# Mutating an antibody Fv against a bacterial PTS sugar transporter IIA subunit

Target, PTS sugar transporter subunit IIA: MNLSEFMKEELIFLNVHVKDKEDLFKHIVDSMAEYRLIEEPASFLEELMQRENKASTFIGRGIALPHTRTLYVESPIIAFARLDNPISFSQNPQDAVRLVFLMGTPKSDPNTYLKILADLCAQLRDNDFRDQLMNVEERKQVLRMLAN

Starting Fv: VH: EVQLQESGPSLVKPSQTLSLTCSVTGDSDIFSHLSWIRKFPGNKLEYMGYISYNGDTNYHPSLKSRISITRDTSKNQYYLQLNSVTTEDTATYYCARRRLRYWGQGTSVTVSS VL: DIVLTQSPATLSVTPGDSVSLSCRASQSVEPGLHWYQQKSHESPRLLIKYANKLESGIPSRFSGSGSGTDFTLSINSVETEDFGMYFCQQRYGRPTTFGGGTKLEIK

A model of the two together, with the target as the first chain:
Amino acid sequence: MNLSEFMKEELIFLNVHVKDKEDLFKHIVDSMAEYRLIEEPASFLEELMQRENKASTFIGRGIALPHTRTLYVESPIIAFARLDNPISFSQNPQDAVRLVFLMGTPKSDPNTYLKILADLCAQLRDNDFRDQLMNVEERKQVLRMLAN
Amino acid sequence: EVQLQESGPSLVKPSQTLSLTCSVTGDSDIFSHLSWIRKFPGNKLEYMGYISYNGDTNYHPSLKSRISITRDTSKNQYYLQLNSVTTEDTATYYCARRRLRYWGQGTSVTVSS
Amino acid sequence: DIVLTQSPATLSVTPGDSVSLSCRASQSVEPGLHWYQQKSHESPRLLIKYANKLESGIPSRFSGSGSGTDFTLSINSVETEDFGMYFCQQRYGRPTTFGGGTKLEIK
Repeated sequence: MNLSEFMKEELIFLNVHVKDKEDLFKHIVDSMAEYRLIEEPASFLEELMQRENKASTFIGRGIALPHTRTLYVESPIIAFARLDNPISFSQNPQDAVRLVFLMGTPKSDPNTYLKILADLCAQLRDNDFRDQLMNVEERKQVLRMLAN
Repeated sequence: EVQLQESGPSLVKPSQTLSLTCSVTGDSDIFSHLSWIRKFPGNKLEYMGYISYNGDTNYHPSLKSRISITRDTSKNQYYLQLNSVTTEDTATYYCARRRLRYWGQGTSVTVSS
Repeated sequence: DIVLTQSPATLSVTPGDSVSLSCRASQSVEPGLHWYQQKSHESPRLLIKYANKLESGIPSRFSGSGSGTDFTLSINSVETEDFGMYFCQQRYGRPTTFGGGTKLEIK
């Protein structure tokens, strides 16, 4: 599927410096609220944190996929962040994260959530794809990479 | 200050296709759905479906075989087609945006021979 | 489908009365329950979002409460412009559904 249809260039962050995952989530959620992509930003952030605390979304290879099925989005929204300073999404500091895809999907459409997550995970298994994400210098290039 | 205006025929014969247009002005948020809702005689509301900002559609299961929602992004217009109408499709039809925060005036459609 | 049952079907009141309108869902939809007003010859107007959050520009005499399956719209000191139809709506599950409505009319 074309994942770039769920992304805005303004939600692609290539040089993020944050102290922890909560700081990262707030940075992204504030941007989503600025562009009116979510309702109730504080509640949305709380859902993301609760979901992440329930079971870490770290999937290995420096990647985390924080997400929530929520009432606070009308359409699926994906943000991408590349971190200048790695942060831990688990209690193990060896599990440092550099690449983050943060997603909100409509609670009323569970099938779209599963399709997006499956397609994103399939693309992230490709070593070349991950290397391109680490080296990309333009936000529009990220959109082109996810349009496949 | 989103403004929506429905337009189309007020009378359609049974078995024909109902075609309506929603024209949208004043909306800078391109990520909102455009929804169609109808109100039957007797004040019953039915959510018919939506088209998303990327062109994906979702339809009420009871209408799925007969409904089509499309758009022309260059004109900021959205279209409803309902095939094979019957007198039970007589209703006031609305388009709505931003989680049903903004509604058009509605257009009354009668299905009659 | 998630069924929303509104009661009463009609409520006759005098301006100045305080009233409560009920919406019961066939399953939990909290907090995804919303309230609309529709006056004669007008389009529906959002009053309350997410069970208890007042929409911008709506008078403070309107309030929402409830949890789980049981929700209430309250109007403190009804004014003459408040007469009309009131609908609850859920977007928690698909398809999106509305309640059957409560008509608020002058006694």

Binder residues carry H: or L: for the heavy or light chain, target residues have no prefix, and numbering is sequential along each chain. The structures were predicted, and every verdict on binding came from evaluating those models rather than from measurement.

The site consisted mostly of loops. The heavy chain met helical Glu5, along with Lys8, Leu37, Glu39 and the stretch from Tyr72 to Ser75. The light chain covered Glu39, Glu40, Leu71, Tyr72 and Lys107 to Asp109. Each trial was compared with the incumbent, the best design up to that point.

## Trial 1: H:S52D, L:G93V and L:R94Y

These mutations together ranked worse, and the variant could not be placed reliably. H:Ser52 in CDR-H2 had made no lasting contact. In CDR-L3, L:Gly93 had grazed Ser108, while L:Arg94 had hydrogen-bonded to the Ser108 backbone and formed a salt bridge with Asp109. No single culprit could be identified.

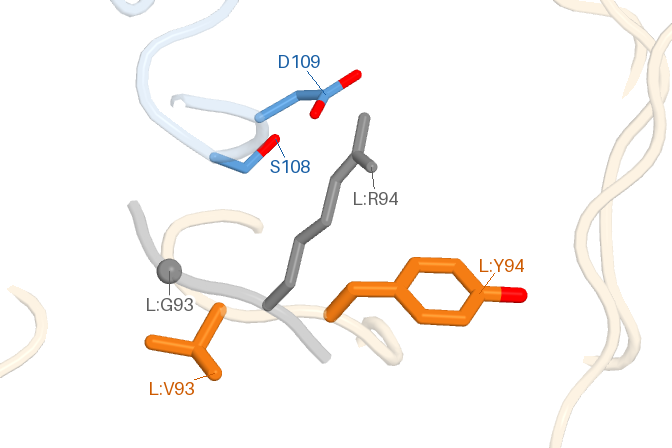
L:R94Y and L:G93V near Ser108 and Asp109, with old side chains gray, new ones orange and target residues blue. Only one of the repeated predictions is pictured each time, with dashes for its possible hydrogen bonds; the discussion ignores those that don't recur across predictions.

## Trial 2: L:K53R

L:K53R in CDR-L2 was predicted to impair binding. The lysine had packed against Glu40 and formed a salt bridge with it. Arginine preserved the charge but gave no trustworthy pose, so its broader tip may have fitted poorly.

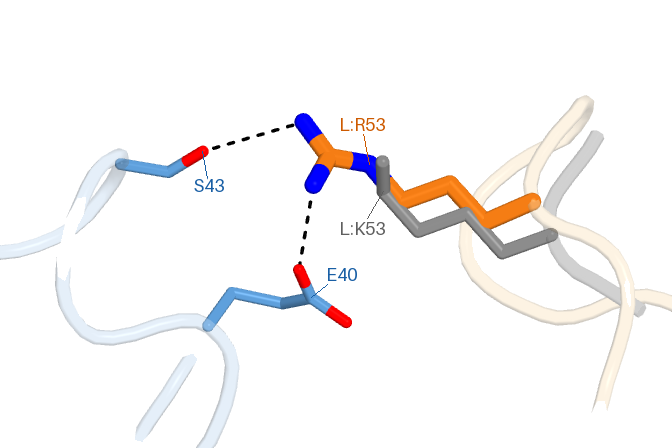
L:K53R with Glu40 and Ser43.

## Trial 3: H:H33Y

With H:H33Y in CDR-H1, the design ranked lower. The histidine had packed on Glu74 and hydrogen-bonded to both Glu74 and Ser75. The tyrosine variant's placement was uncertain; a longer ring may have been unable to reproduce that close polar fit.

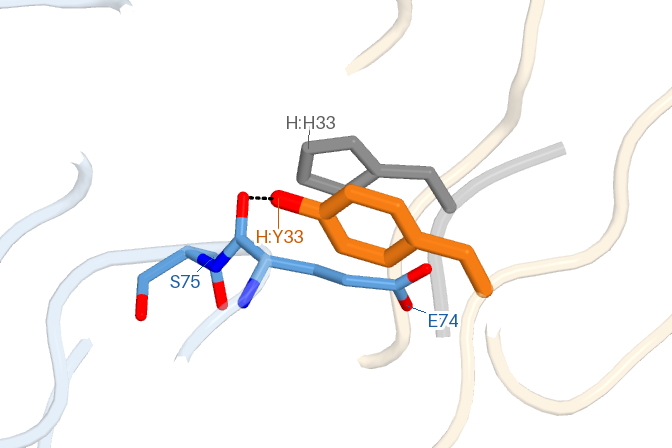
H:H33Y beside Glu74 and Ser75.

## Trial 4: L:Y92F, L:G93V and L:R94K

This CDR-L3 combination was expected to be a weaker binder. L:Tyr92 had rested on Leu71 and Lys107, and the next two residues had faced Ser108 and Asp109. Keeping an aromatic ring and a positive charge did not yield a dependable model. L:G93V, shared with trial 1, may have strained the loop, but it was never tested alone.

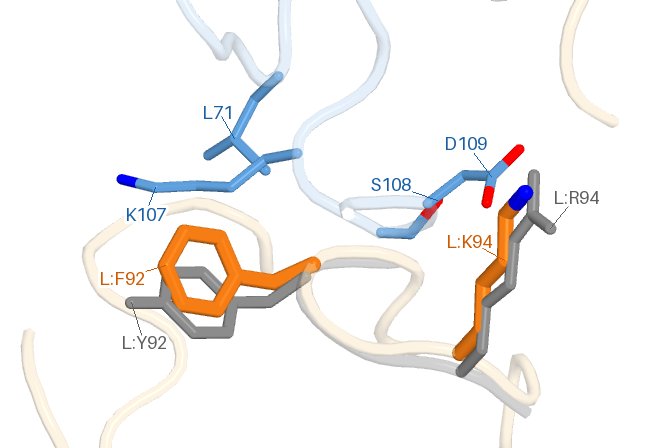
L:Y92F and L:R94K, overlaid on the earlier pose, with Leu71, Lys107, Ser108 and Asp109.

## Trial 5: H:S32H

H:S32H ranked worse. The CDR-H1 serine had only brushed Glu74, and the histidine variant had no convincing position on the target. A ring here may have crowded the loop.

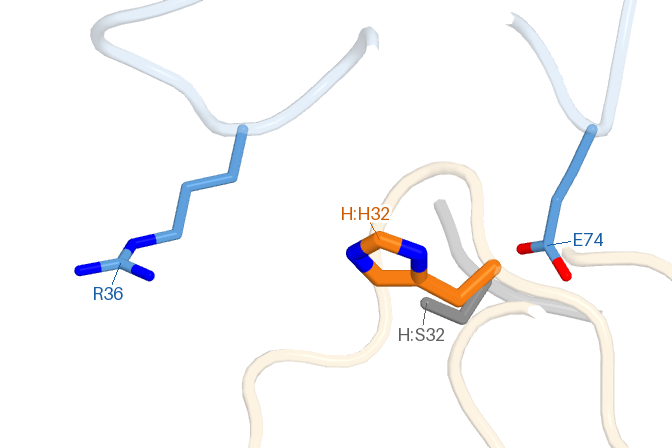
H:S32H near Arg36 and Glu74.

## Trial 6: H:R99M

H:R99M made the modelled interaction far stronger and entered the incumbent. The CDR-H3 arginine had formed a salt bridge with Glu39 and a hydrogen bond to the Tyr72 backbone. Methionine lost both, yet kept the packing on Glu39, Val73 and Glu74 and its own backbone's bond to Glu74. A flexible, nonpolar chain plausibly filled this space without the cost of stripping water from a charge.

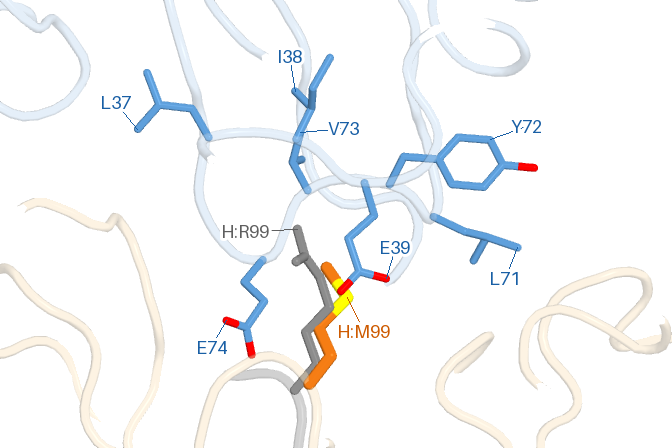
H:R99M among Leu37, Glu39, Tyr72, Val73 and Glu74.

## Trial 7: H:Y53H

H:Y53H in CDR-H2 ranked far higher and was carried forward. Both residues hydrogen-bonded to the Glu5 backbone, but tyrosine had packed on Glu5 and Ser75, whereas histidine lay against Phe6. The smaller ring may have sat more comfortably by the helix, although this modest shift hardly explained so large a gain.

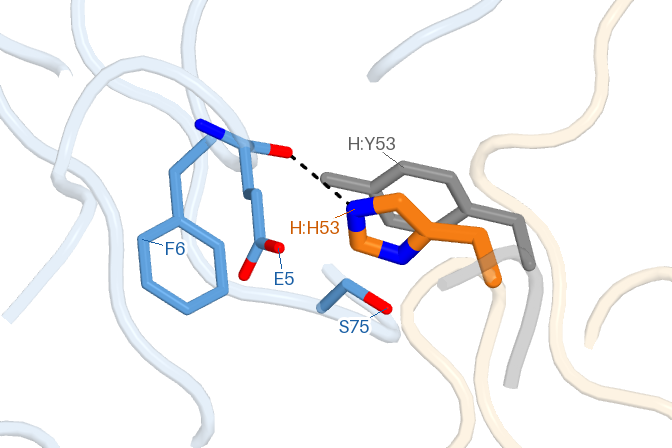
H:Y53H with Glu5, Phe6 and Ser75.

## Trial 8: H:R101Y

H:R101Y ranked about level with the incumbent, which stayed. In CDR-H3, the arginine's salt bridge to Glu39 gave way to a hydrogen bond and packing from tyrosine. Framework residue L:Lys49 picked up a salt bridge to Glu39, perhaps compensating.

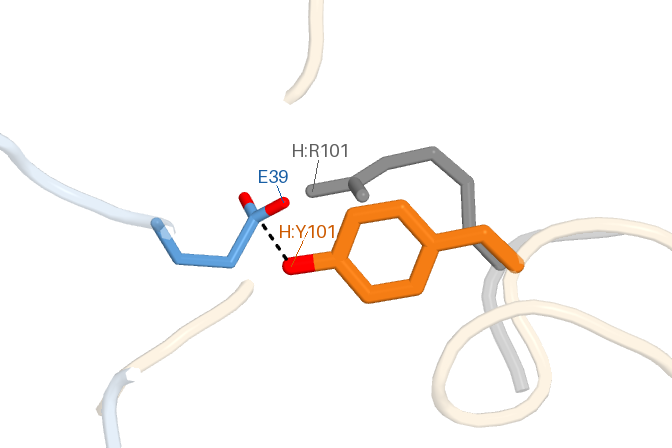
H:R101Y next to Glu39.

## Trial 9: H:H53V

H:H53V weakened the modelled interaction. Valine lost the histidine's bond to the Glu5 backbone and its packing on Phe6, merely skimming Ser75. H:Asn54 also let go of Glu5, though L:Arg94 gained a bond to the Ser108 backbone. A short, nonpolar side chain seemed unable to hold CDR-H2 against the helix.

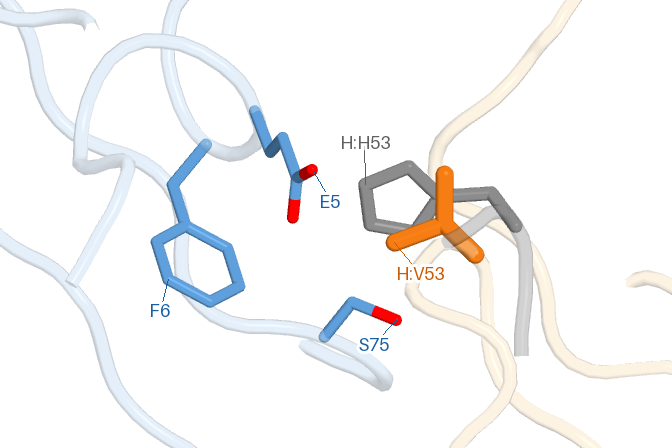
H:H53V near Glu5, Phe6 and Ser75.

## Trial 10: H:F31L, H:H53Y and L:R91Y

The combination ranked far worse. In CDR-H1, H:Phe31 had spanned Phe6, Met7, Lys8, Leu37 and Ile77; leucine packed only on Leu37 and Ile77. H:Tyr53 hydrogen-bonded to the Glu5 and Phe6 backbones, but H:His33 lost its bond to Ser75. Position L:91 in CDR-L3 remained marginal. Undoing trial 7 probably contributed, as may the reduced packing.

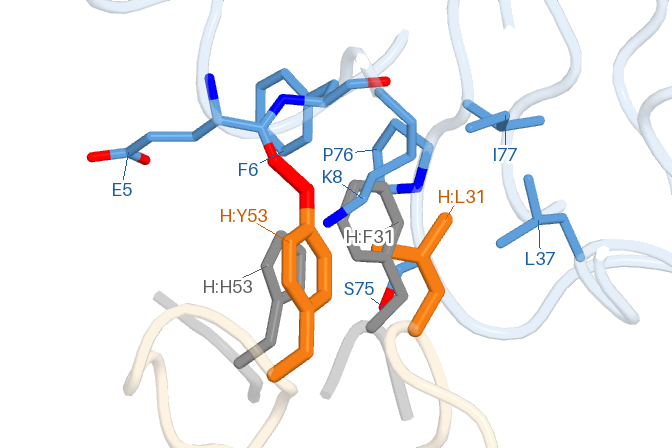
H:F31L and H:H53Y with Glu5, Phe6, Lys8, Leu37, Ser75 and Ile77.

## Trial 11: L:G32A

L:G32A in CDR-L1 was predicted to impair binding. Alanine packed on Leu71, which glycine had scarcely reached, but L:Tyr50 lost its packing on Leu71 and L:Tyr92 its packing on Lys107. The added methyl group apparently gained a contact at the expense of its larger neighbours.

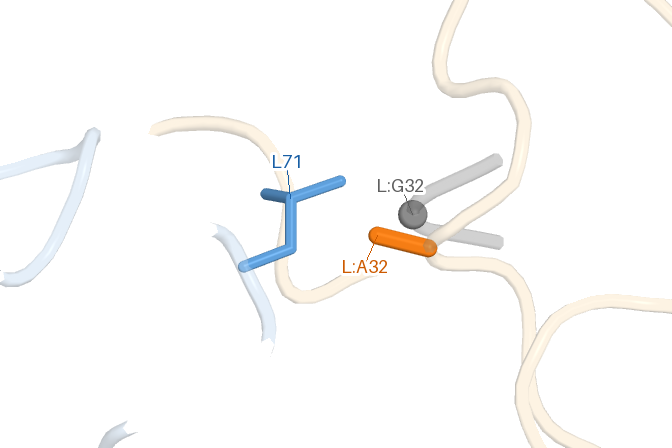
L:G32A beside Leu71.

## Trial 12: H:F31T, H:N54R and L:P31L

Together these left the ranking essentially unchanged, and none was kept. H:Thr31 gave up the phenylalanine's broad packing, L:Leu31 in CDR-L1 loosened the proline's contact with Leu71, and H:His53 lost its hold on Glu5 and Phe6. Meanwhile, H:Arg54 in CDR-H2 replaced a hydrogen bond to Glu5 with a salt bridge, and L:Glu30 paired with Lys107. The new charge pairs may have offset the losses.

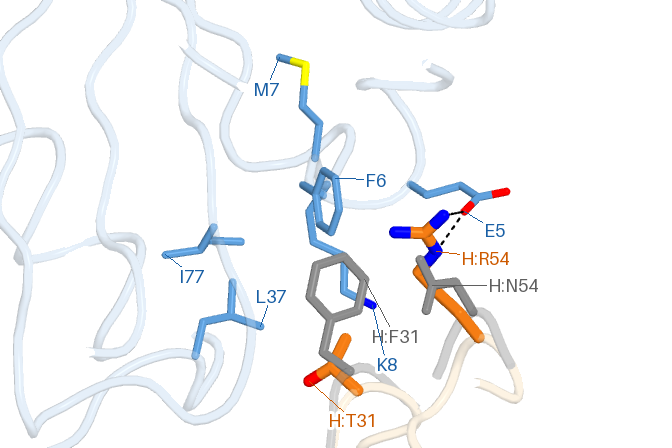
H:F31T and H:N54R with Glu5, Phe6, Met7, Lys8, Leu37 and Ile77.

## Trial 13: H:D29Y, H:H53Q and L:G32F

This variant was expected to be a much weaker binder. H:Tyr29 in CDR-H1 packed on Leu37, which aspartate had only grazed, and L:Phe32 packed on Leu71 and Tyr72. H:Gln53 kept the bond to the Glu5 backbone but lost Phe6. Elsewhere, H:Phe31 lost its backbone bond to Ser75, H:Asn54 its bond to Glu5 and L:Pro31 its packing on Leu71. The added bulk may have displaced neighbours, echoing trial 11.

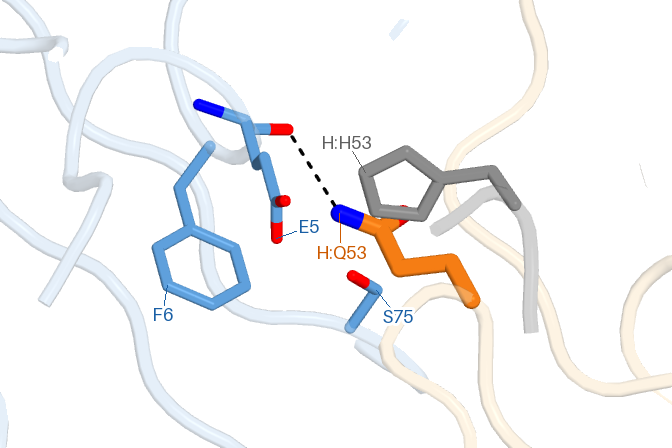
H:H53Q near Glu5, Phe6 and Ser75.

## Trial 14: H:H53F, L:G32T and L:Y50L

These mutations ranked far lower, with no reliable complex to inspect. In CDR-L2, L:Tyr50 had packed on Glu39, Glu40, Leu71 and Tyr72 and hydrogen-bonded to the Leu71 backbone, a role leucine was unlikely to fill. However, H:Phe53 also lacked a polar group for Glu5, and L:Thr32 added bulk beside Leu71, so the cause remained unresolved.

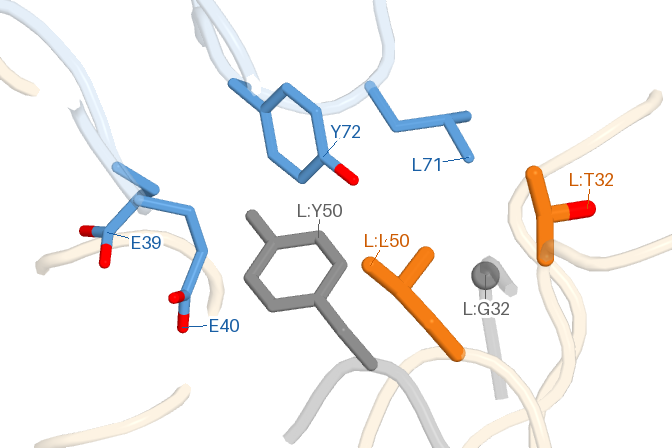
L:Y50L and L:G32T with Glu39, Glu40, Leu71 and Tyr72.

## Trial 15: L:Y92Q

The modelled interaction got weaker with L:Y92Q. Glutamine kept the tyrosine's packing on Leu71 but lost Lys107, and H:Phe31 came off Lys8. New hydrogen bonds from H:His53 to Ser75 and from L:Arg94 to the Ser108 backbone did not make up for it. The aromatic face probably suited the hydrocarbon stretch of Lys107.

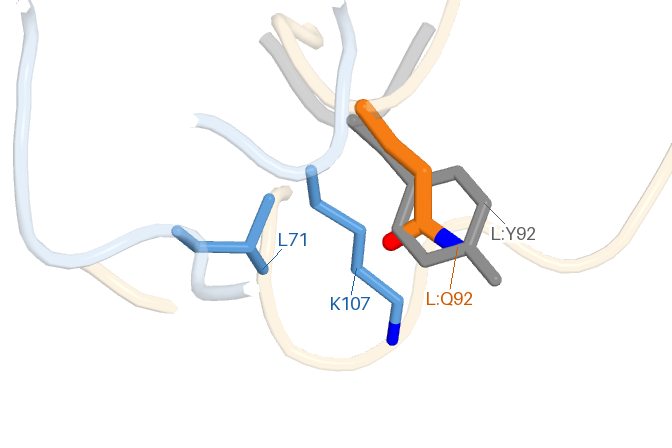
L:Y92Q with Leu71 and Lys107.

## Trial 16: H:S32G, L:P31V and L:R94N

This set ranked better and became the incumbent. H:Gly32 gave up a hydrogen bond that serine had by then made to Glu74, and L:Val31 touched Leu71 more lightly than proline had. L:Asn94 still packed on Ser108 but lost Asp109. H:Phe31 lost Met7, and both it and H:His33 lost bonds to Ser75. In exchange, salt bridges joined H:Asp29 to Lys8 and L:Glu30 to Lys107. The latter had also appeared when L:Pro31 was replaced in trial 12, suggesting a freer loop, but no mutation could be credited alone.

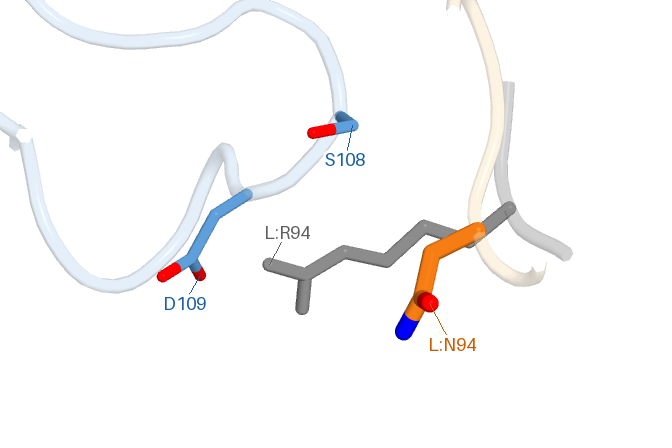
L:R94N near Ser108 and Asp109.

## The final design and the target's preferences

The best design carried H:S32G, H:Y53H, H:R99M, L:P31V and L:R94N. It ranked far higher than the start, with a confidently predicted interface.

Final Fv: VH: EVQLQESGPSLVKPSQTLSLTCSVTGDSDIFGHLSWIRKFPGNKLEYMGYISHNGDTNYHPSLKSRISITRDTSKNQYYLQLNSVTTEDTATYYCARRMLRYWGQGTSVTVSS VL: DIVLTQSPATLSVTPGDSVSLSCRASQSVEVGLHWYQQKSHESPRLLIKYANKLESGIPSRFSGSGSGTDFTLSINSVETEDFGMYFCQQRYGNPTTFGGGTKLEIK

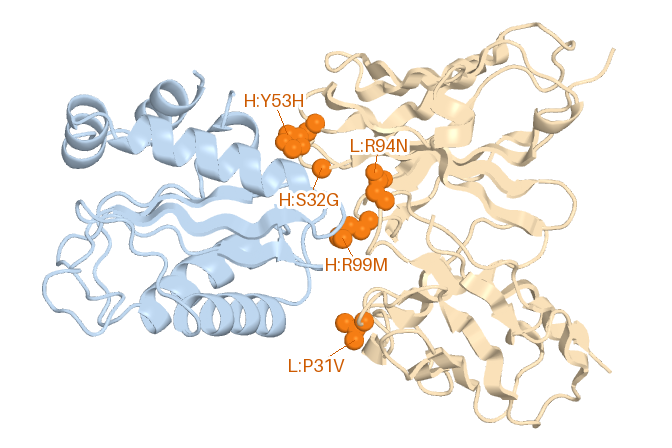
The final complex, with the target pale blue, the binder pale orange and side chains that differ from the start as orange spheres.

The predictions most clearly favored methionine over arginine at H:99, against Val73 and Glu74, and a compact polar ring, histidine, at H:53 by the Glu5 backbone. They also favored retaining H:His33 at Glu74, L:Lys53 at Glu40 and aromatic L:Tyr92 across Leu71 and Lys107. L:Tyr50 and H:Phe31 supplied broad packing, though neither was tested alone, and one combination tolerated the loss of H:Phe31.

Glu39 accepted either arginine or tyrosine at H:101. Acidic residues facing Lys8 and Lys107 accompanied the last predicted gain, while the salt bridge to Asp109 appeared dispensable. The models argued against any side chain at L:32, a bulky ring at H:32, valine or tyrosine at H:53 and, less certainly, valine at L:93.